Engineer: The target is nucleoside 2-deoxyribosyltransferase, possibly just one domain of it. The site spans helices, strands and loops.

Target sequence: MTLRLYLAGPDVFRPESIAHGEALKALCAEFGFIGLYPLDNAIAPQADGPATAEEIYRQNIALIDLADAVLANVADFRGHEPDSGTCFEIGYAIARGKDVWCYHVPAAPLLAQVPNTNGNDADGWAVEDFGLPRNLMIACSCHLVVGDARACLERMRVHYA

Starting binder, a 91-residue minibinder: GKLSKKELAFVRKEVKKLRKEFNDVLKEFLEAGGDPNDKFLKDLAKDVKELEKELKKALKNNEEKEKIYKLYLQMYQTVKNAKAYSNAKSQ

Modelled complex:
Amino acid sequence: MTLRLYLAGPDVFRPESIAHGEALKALCAEFGFIGLYPLDNAIAPQADGPATAEEIYRQNIALIDLADAVLANVADFRGHEPDSGTCFEIGYAIARGKDVWCYHVPAAPLLAQVPNTNGNDADGWAVEDFGLPRNLMIACSCHLVVGDARACLERMRVHYA
Amino acid sequence: GKLSKKELAFVRKEVKKLRKEFNDVLKEFLEAGGDPNDKFLKDLAKDVKELEKELKKALKNNEEKEKIYKLYLQMYQTVKNAKAYSNAKSQ
Repeated sequence: MTLRLYLAGPDVFRPESIAHGEALKALCAEFGFIGLYPLDNAIAPQADGPATAEEIYRQNIALIDLADAVLANVADFRGHEPDSGTCFEIGYAIARGKDVWCYHVPAAPLLAQVPNTNGNDADGWAVEDFGLPRNLMIACSCHLVVGDARACLERMRVHYA
Repeated sequence: GKLSKKELAFVRKEVKKLRKEFNDVLKEFLEAGGDPNDKFLKDLAKDVKELEKELKKALKNNEEKEKIYKLYLQMYQTVKNAKAYSNAKSQ
């Protein structure tokens, strides 16, 4: 069976999310992988917003369970952190024994990314100082790629060859 | 749980639609000048064949609906990826 990659990230919030999903799947195919994009599932109309959210959650979990690995966009999203939904999906995938490959990882360590004075942010909270480009839970559990999805897929093709 | 007789008939119809969609993707790819020996589409054709066989068996035996839905989702995603790939190659 062809290897399947769950395409995690805030990409589903893009104005042209459907076209972006088609492009990501085509890119995965260029490297011999099947891309599982969250918006690909048929979602039946639901009675209300919470019911719709529950169905999306279940479908995304089902896609991660089908995947052999995760390709995760960990770019800053609404702050100095990756999308929280993506972080949840990474944690779930790791618990299920899936390889997780992160792209759009900043080159700089967190201390250089987050505004701080002597390692403390404006609210007095300490900024993580392990020389890692993302929170240690992500940086220690995942393959990290400074670069775009293509750069990440190039490394994955070598790894799974 | 198990699917009802009506639900089984619906899923069988959807599986036929996915098979036809995949065959149409291959036909359109070749008509657009695509390589008939394209490795990726040959791999996906093998995957679709295996998934369809497993899905037809699970439907015939009325296996657990979670298993049937997982097999269907795999076939669905494989067909959609073939379509995305074929469209990208057509420029």

Analyst: The binder meets that site with its second and third helices. The structures and binding effects we discuss may be plausible, but they are computed, not measured. Each step mutates the reference, the best binder so far, and the contact partners named belong to the target.

Engineer: In helix 3, binder Gln74 touches Leu66, while Asn81 touches Lys25, Ile34 and Gly35, hydrogen-bonding to the Gly35 backbone. What is the net effect of Q74H with N81E?

Analyst: A large predicted loss, with no reliable pose. Glutamate may sit poorly against Ile34, but either mutation could be responsible.

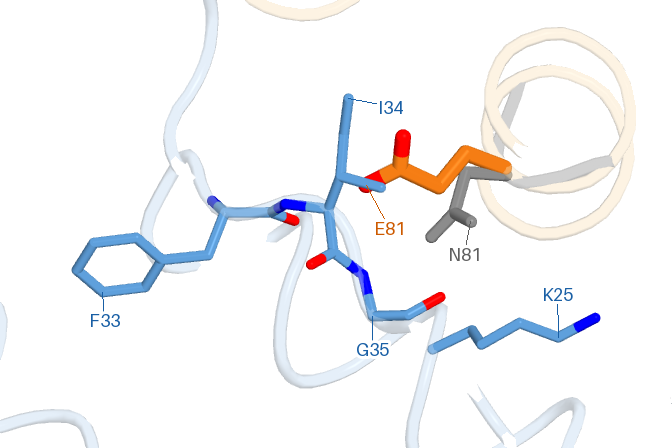
N81E on the earlier pose near target Lys25, Ile34 and Gly35, with the old side chain gray, the new orange and target residues blue. Dashes in these pictures mark polar contacts in a single prediction; the text follows the consensus of the predictions, so the two can differ.

Engineer: Also in helix 3, Lys70 rests on Leu66 and Thr78 grazes Ile34. Verdict on K70W with T78E?

Analyst: Strongly detrimental, as modelled. Trp70 reaches Ala62, Asp65 and Leu66, and Glu78 still grazes Ile34, but helix 2 loses contacts with Thr2 and Phe33. The pair may shift the binder's seating.

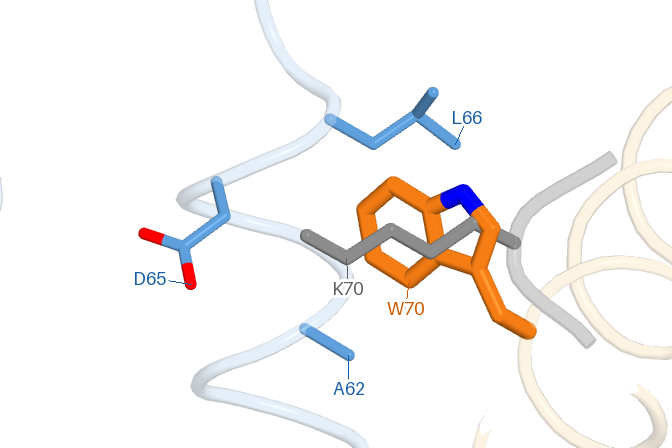
K70W beside target Ala62, Asp65 and Leu66.

Engineer: Ala84, late in helix 3, touches Lys25. Would you expect A84N to destabilise the complex?

Analyst: No, predicted stability stays about the same. The pose changes, though, and Asn84 has no steady partner, so the contacts don't explain the tie.

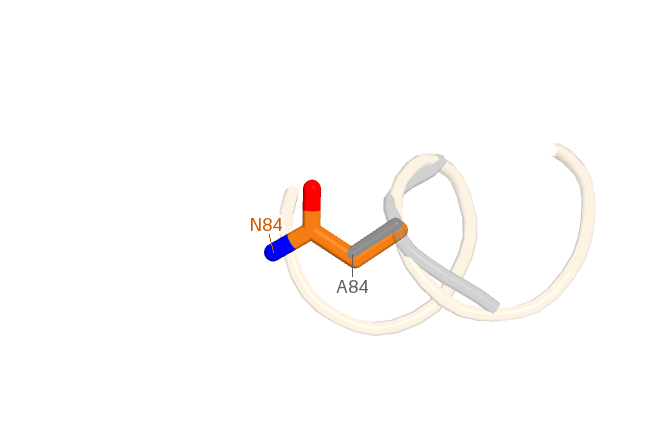
A84N, with the old binder on the new pose and no target residue close enough to draw.

Engineer: Tell me plainly whether A84W, at that same Lys25 contact, helps or harms.

Analyst: It harms predicted binding. Trp84 lies against Glu22, Lys25 and Ala26 and hydrogen-bonds to Glu22, but helix 3 loses contacts with Leu63, Leu66 and Asp40. The ring's bulk probably displaces it.

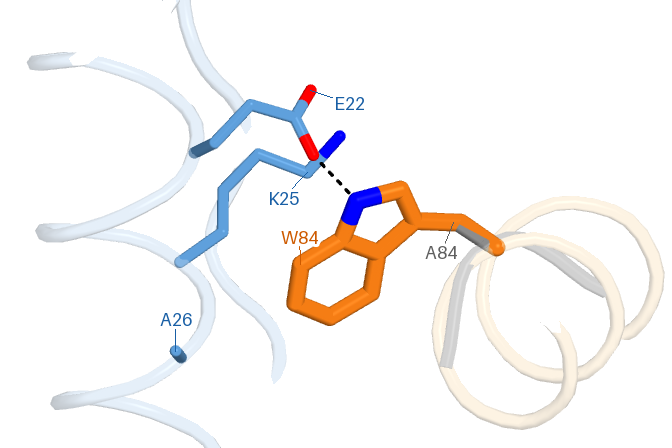
A84W by target Glu22, Lys25 and Ala26, with the old binder on the new pose.

Engineer: Leu73, in helix 3, sits against Leu63 and Leu66. Does L73F help or hurt?

Analyst: It is predicted to hurt badly, leaving no trustworthy pose. A broad, rigid ring may not fit against those leucines.

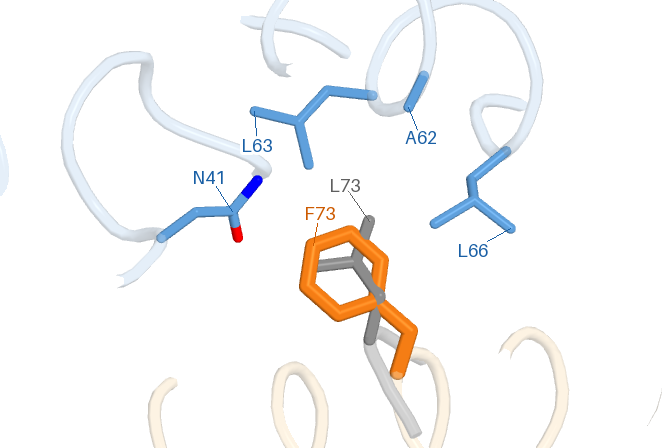
L73F near target Asn41, Ala62, Leu63 and Leu66.

Engineer: Back to Asn81, on Lys25, Ile34 and Gly35. Is N81G worse than the reference?

Analyst: Yes, it is predicted to be worse. Gly81 keeps no steady contact. Removing the side chain likely leaves a gap, and glycine tends to weaken helices.

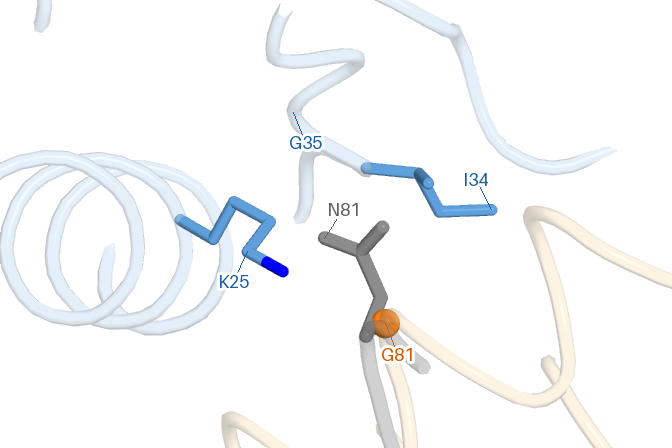
N81G opposite target Lys25, Ile34 and Gly35.

Engineer: In helix 2, Phe40 covers Ala29, Gly32 and Phe33, while Asp47 touches Met1 and hydrogen-bonds to Thr2, backbone included. What is the net effect of F40N with D47I?

Analyst: A large computed loss, without a dependable pose. An aromatic surface and a hydrogen-bonding side chain go together, and either could matter.

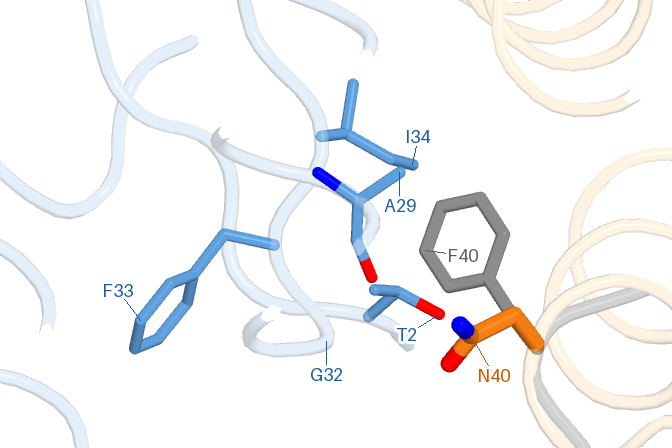
F40N on the earlier pose, near target Ala29, Gly32, Phe33 and Ile34.

Engineer: Verdict on D47N with A84I, where the old residues meet Met1 and Thr2, and Lys25, respectively?

Analyst: About neutral in the prediction, but in another pose, where Asn47 only brushes Pro15 and Ile84 brushes Arg78. That says little about their fit at the original site, and the reference stays.

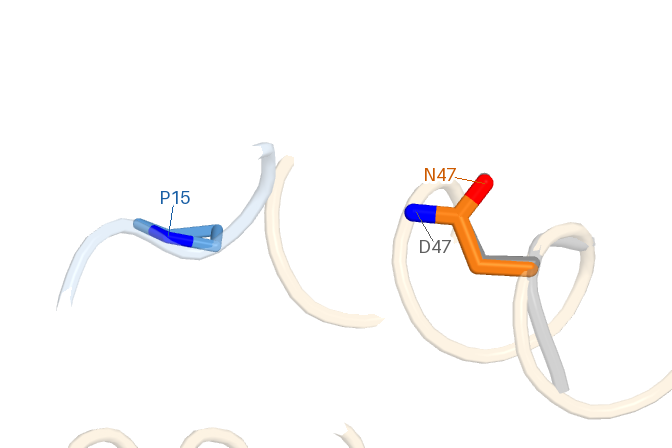
D47N near target Pro15, with the old binder on the new pose.

Engineer: Would you expect F40H, replacing the ring over Ala29, Gly32 and Phe33, to destabilise the complex?

Analyst: Yes, severely, by prediction. No convincing pose emerges. Histidine is smaller and more polar, so it probably covers this patch poorly.

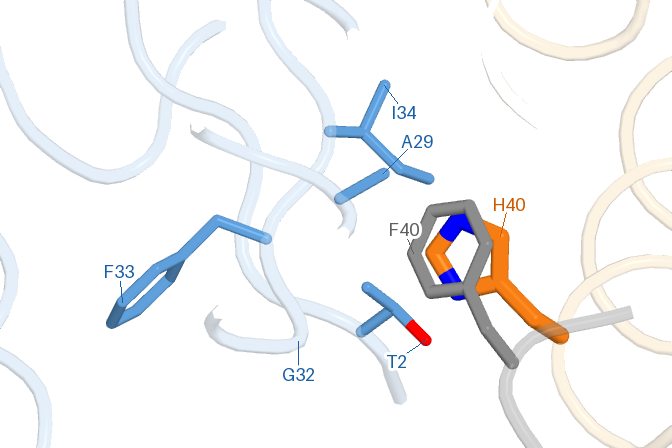
F40H facing target Ala29, Gly32, Phe33 and Ile34.

Engineer: Leu44, in helix 2, contacts Thr2 and Ile34. Plainly, does L44E help or harm?

Analyst: It greatly harms modelled binding, and the pose becomes uncertain. Burying a charge against hydrophobic Ile34 is likely costly.

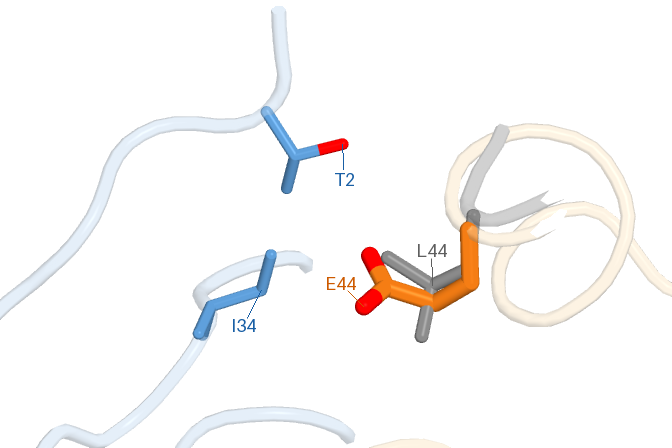
L44E on the earlier pose, beside target Thr2 and Ile34.

Engineer: Gln74 touches Leu66, and Tyr85, in helix 3, leans on Ala29. Does Q74E with Y85I help or hurt?

Analyst: It is expected to hurt greatly, with no credible pose. Charge beside Leu66 or losing the ring on Ala29 could each explain it.

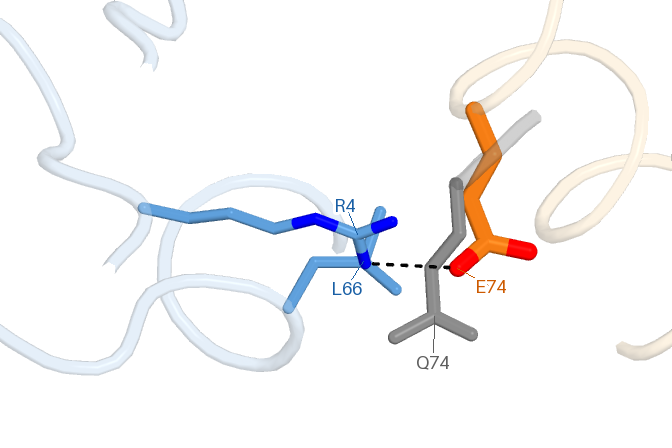
Q74E near target Arg4 and Leu66.

Engineer: Leu73 meets Leu63 and Leu66, and Tyr76, on the same helix, hydrogen-bonds to the Asp40 backbone. Is L73N with Y76K worse than the reference?

Analyst: Yes, it is computed to be worse. Asn73 only skims Leu66, Lys76 skims Asn41, and binder Asn81 loses its packing against Gly35. Thinner packing and the missing tyrosine bond may both contribute.

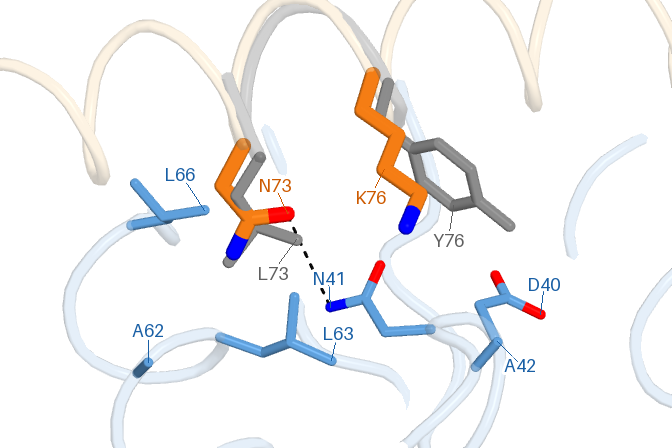
L73N and Y76K near target Asp40, Asn41, Leu63 and Leu66.

Engineer: What is the net effect of Q74M, where glutamine touches Leu66?

Analyst: A large predicted gain, making this the reference. Met74 touches the same leucine, so the likely benefit is a better chemical match, with a flexible nonpolar chain replacing a polar amide.

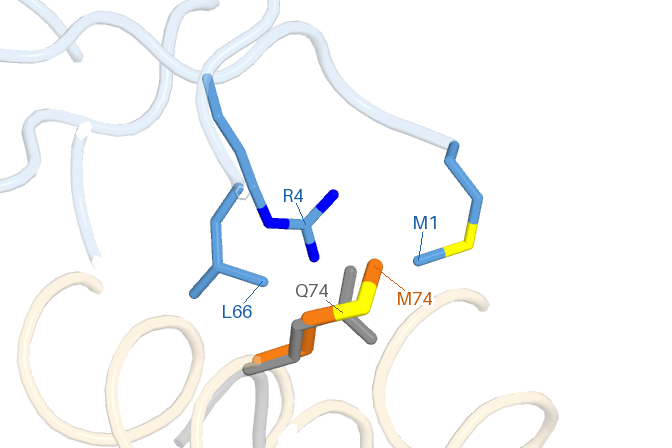
Q74M among target Met1, Arg4 and Leu66.

Engineer: Leu44 contacts Thr2 and Ile34, while Asn81 contacts Lys25, Ile34 and Gly35 and has its hydrogen bond. Verdict on L44V with N81S?

Analyst: Beneficial, as predicted, and both carry forward. Val44 and Ser81 each touch only Ile34. Binder Phe40 trades Phe33 for Ile34, Thr78 settles onto Ile34, and Ala84 gains Glu22. Smaller side chains may let the helices close around Ile34, though neither mutation can be credited alone.

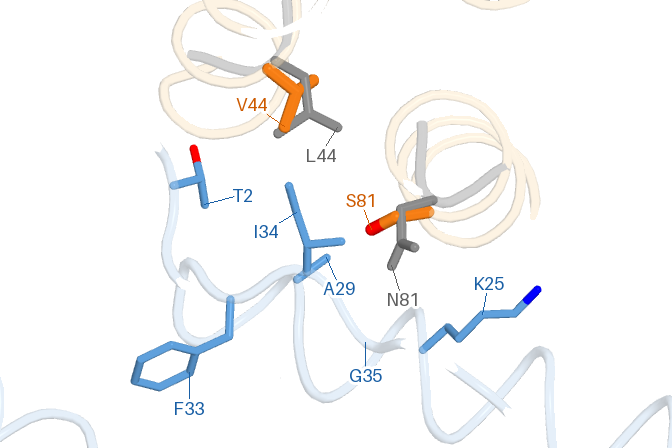
L44V and N81S near target Thr2, Lys25, Ile34 and Gly35.

Engineer: Asp43, in helix 2, grazes Thr2, and Ala84 now touches Glu22 and Lys25. Would you expect D43L with A84D to destabilise the complex?

Analyst: Yes, it is likely much less stable. Leu43 only skims Thr2 and Gly32. Asp84 forms a salt bridge with Lys25, as binder Asp47 does with Arg4, but Asp84 nears target Asp40 and binder Lys80 nears Lys25. Those like charges, plus lost contacts with Gly32, Leu63 and the Asp40 backbone, probably outweigh the gains.

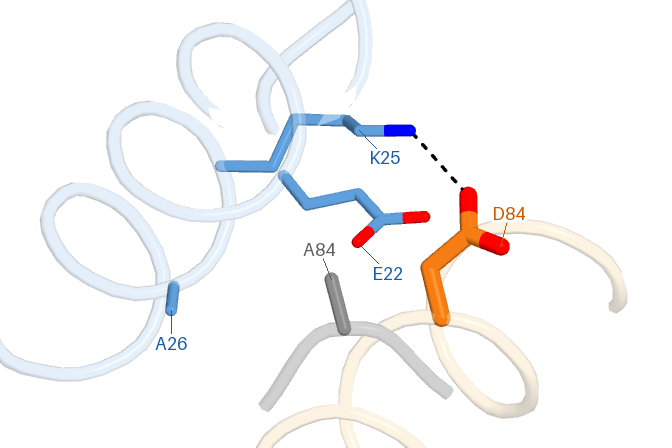
A84D beside target Glu22, Lys25 and Ala26.

Engineer: Leu73 rests on Leu63 and Leu66, and Gln77, a turn along, on Leu36 and Leu63. Tell me plainly whether L73R with Q77M helps or harms.

Analyst: It helps predicted binding, and the pair joins the reference. Arg73 keeps both leucines, adds Ala62 and hydrogen-bonds to Asn41. Met77 keeps its leucines and adds Asp40. Arginine's flexible stem may pack like leucine while its tip finds a polar partner, and methionine suits nonpolar neighbours. Their separate shares are unknown.

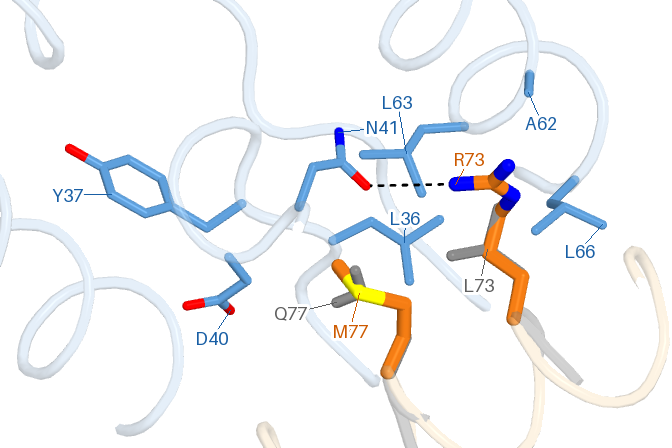
L73R and Q77M among target Leu36, Asp40, Asn41, Ala62, Leu63 and Leu66.

Engineer: Phe40 now covers Ala29, Gly32 and Ile34, with Ala84 on Glu22 and Lys25. Does F40L with A84I help or hurt?

Analyst: It hurts severely in the prediction, leaving no reliable pose. Leucine may cover too little of the patch, or isoleucine may crowd the target helix.

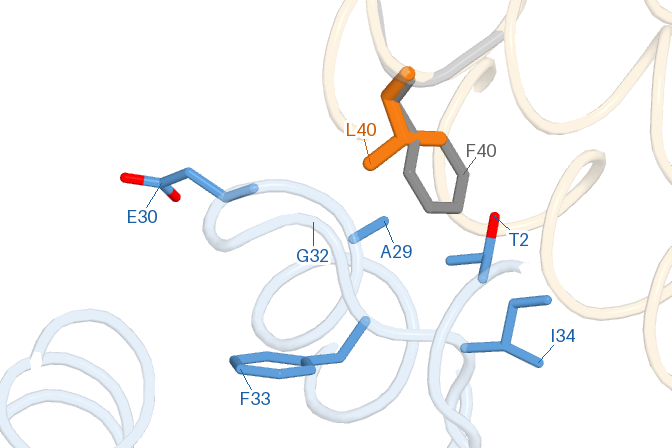
F40L on the earlier pose, near target Ala29, Gly32, Phe33 and Ile34.

Engineer: Which design comes out best?

Analyst: The one carrying L44V, L73R, Q74M, Q77M and N81S, predicted to bind far better than the start, with a confidently modelled interface.

Final sequence: GKLSKKELAFVRKEVKKLRKEFNDVLKEFLEAGGDPNDKFLKDVAKDVKELEKELKKALKNNEEKEKIYKLYRMMYMTVKSAKAYSNAKSQ

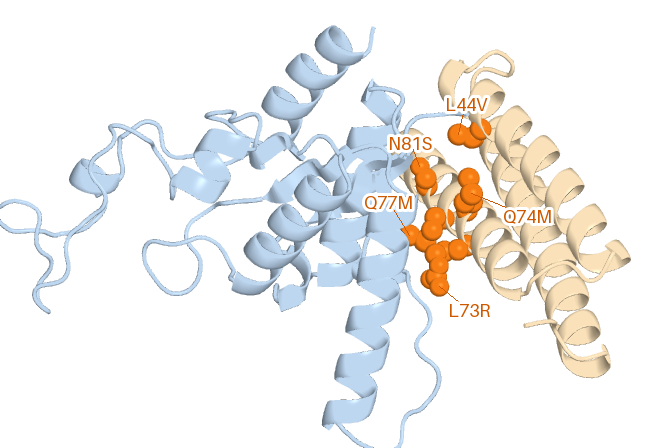
The final complex, with the target pale blue, the binder pale orange and the changed side chains as orange spheres.

Engineer: So what does this target want from a binder?

Analyst: The predictions favor flexible, largely nonpolar chains over target Leu36, Leu63 and Leu66. That means methionine at binder position 74, the clearest single gain, and the pair Arg73 and Met77, with arginine reaching target Asn41. Around target Ile34, they favor binder Phe40 with compact Val44 and Ser81. The best design also keeps binder Asp47 and Tyr76 hydrogen-bonded to target Thr2 and Asp40, Tyr85 on target Ala29, and a small Ala84.

On the binder, they argue against replacing Phe40, glutamate at 44, glycine at 81, phenylalanine at 73 and tryptophan at 84. Extra contacts or salt bridges are no bargain when packing elsewhere is lost.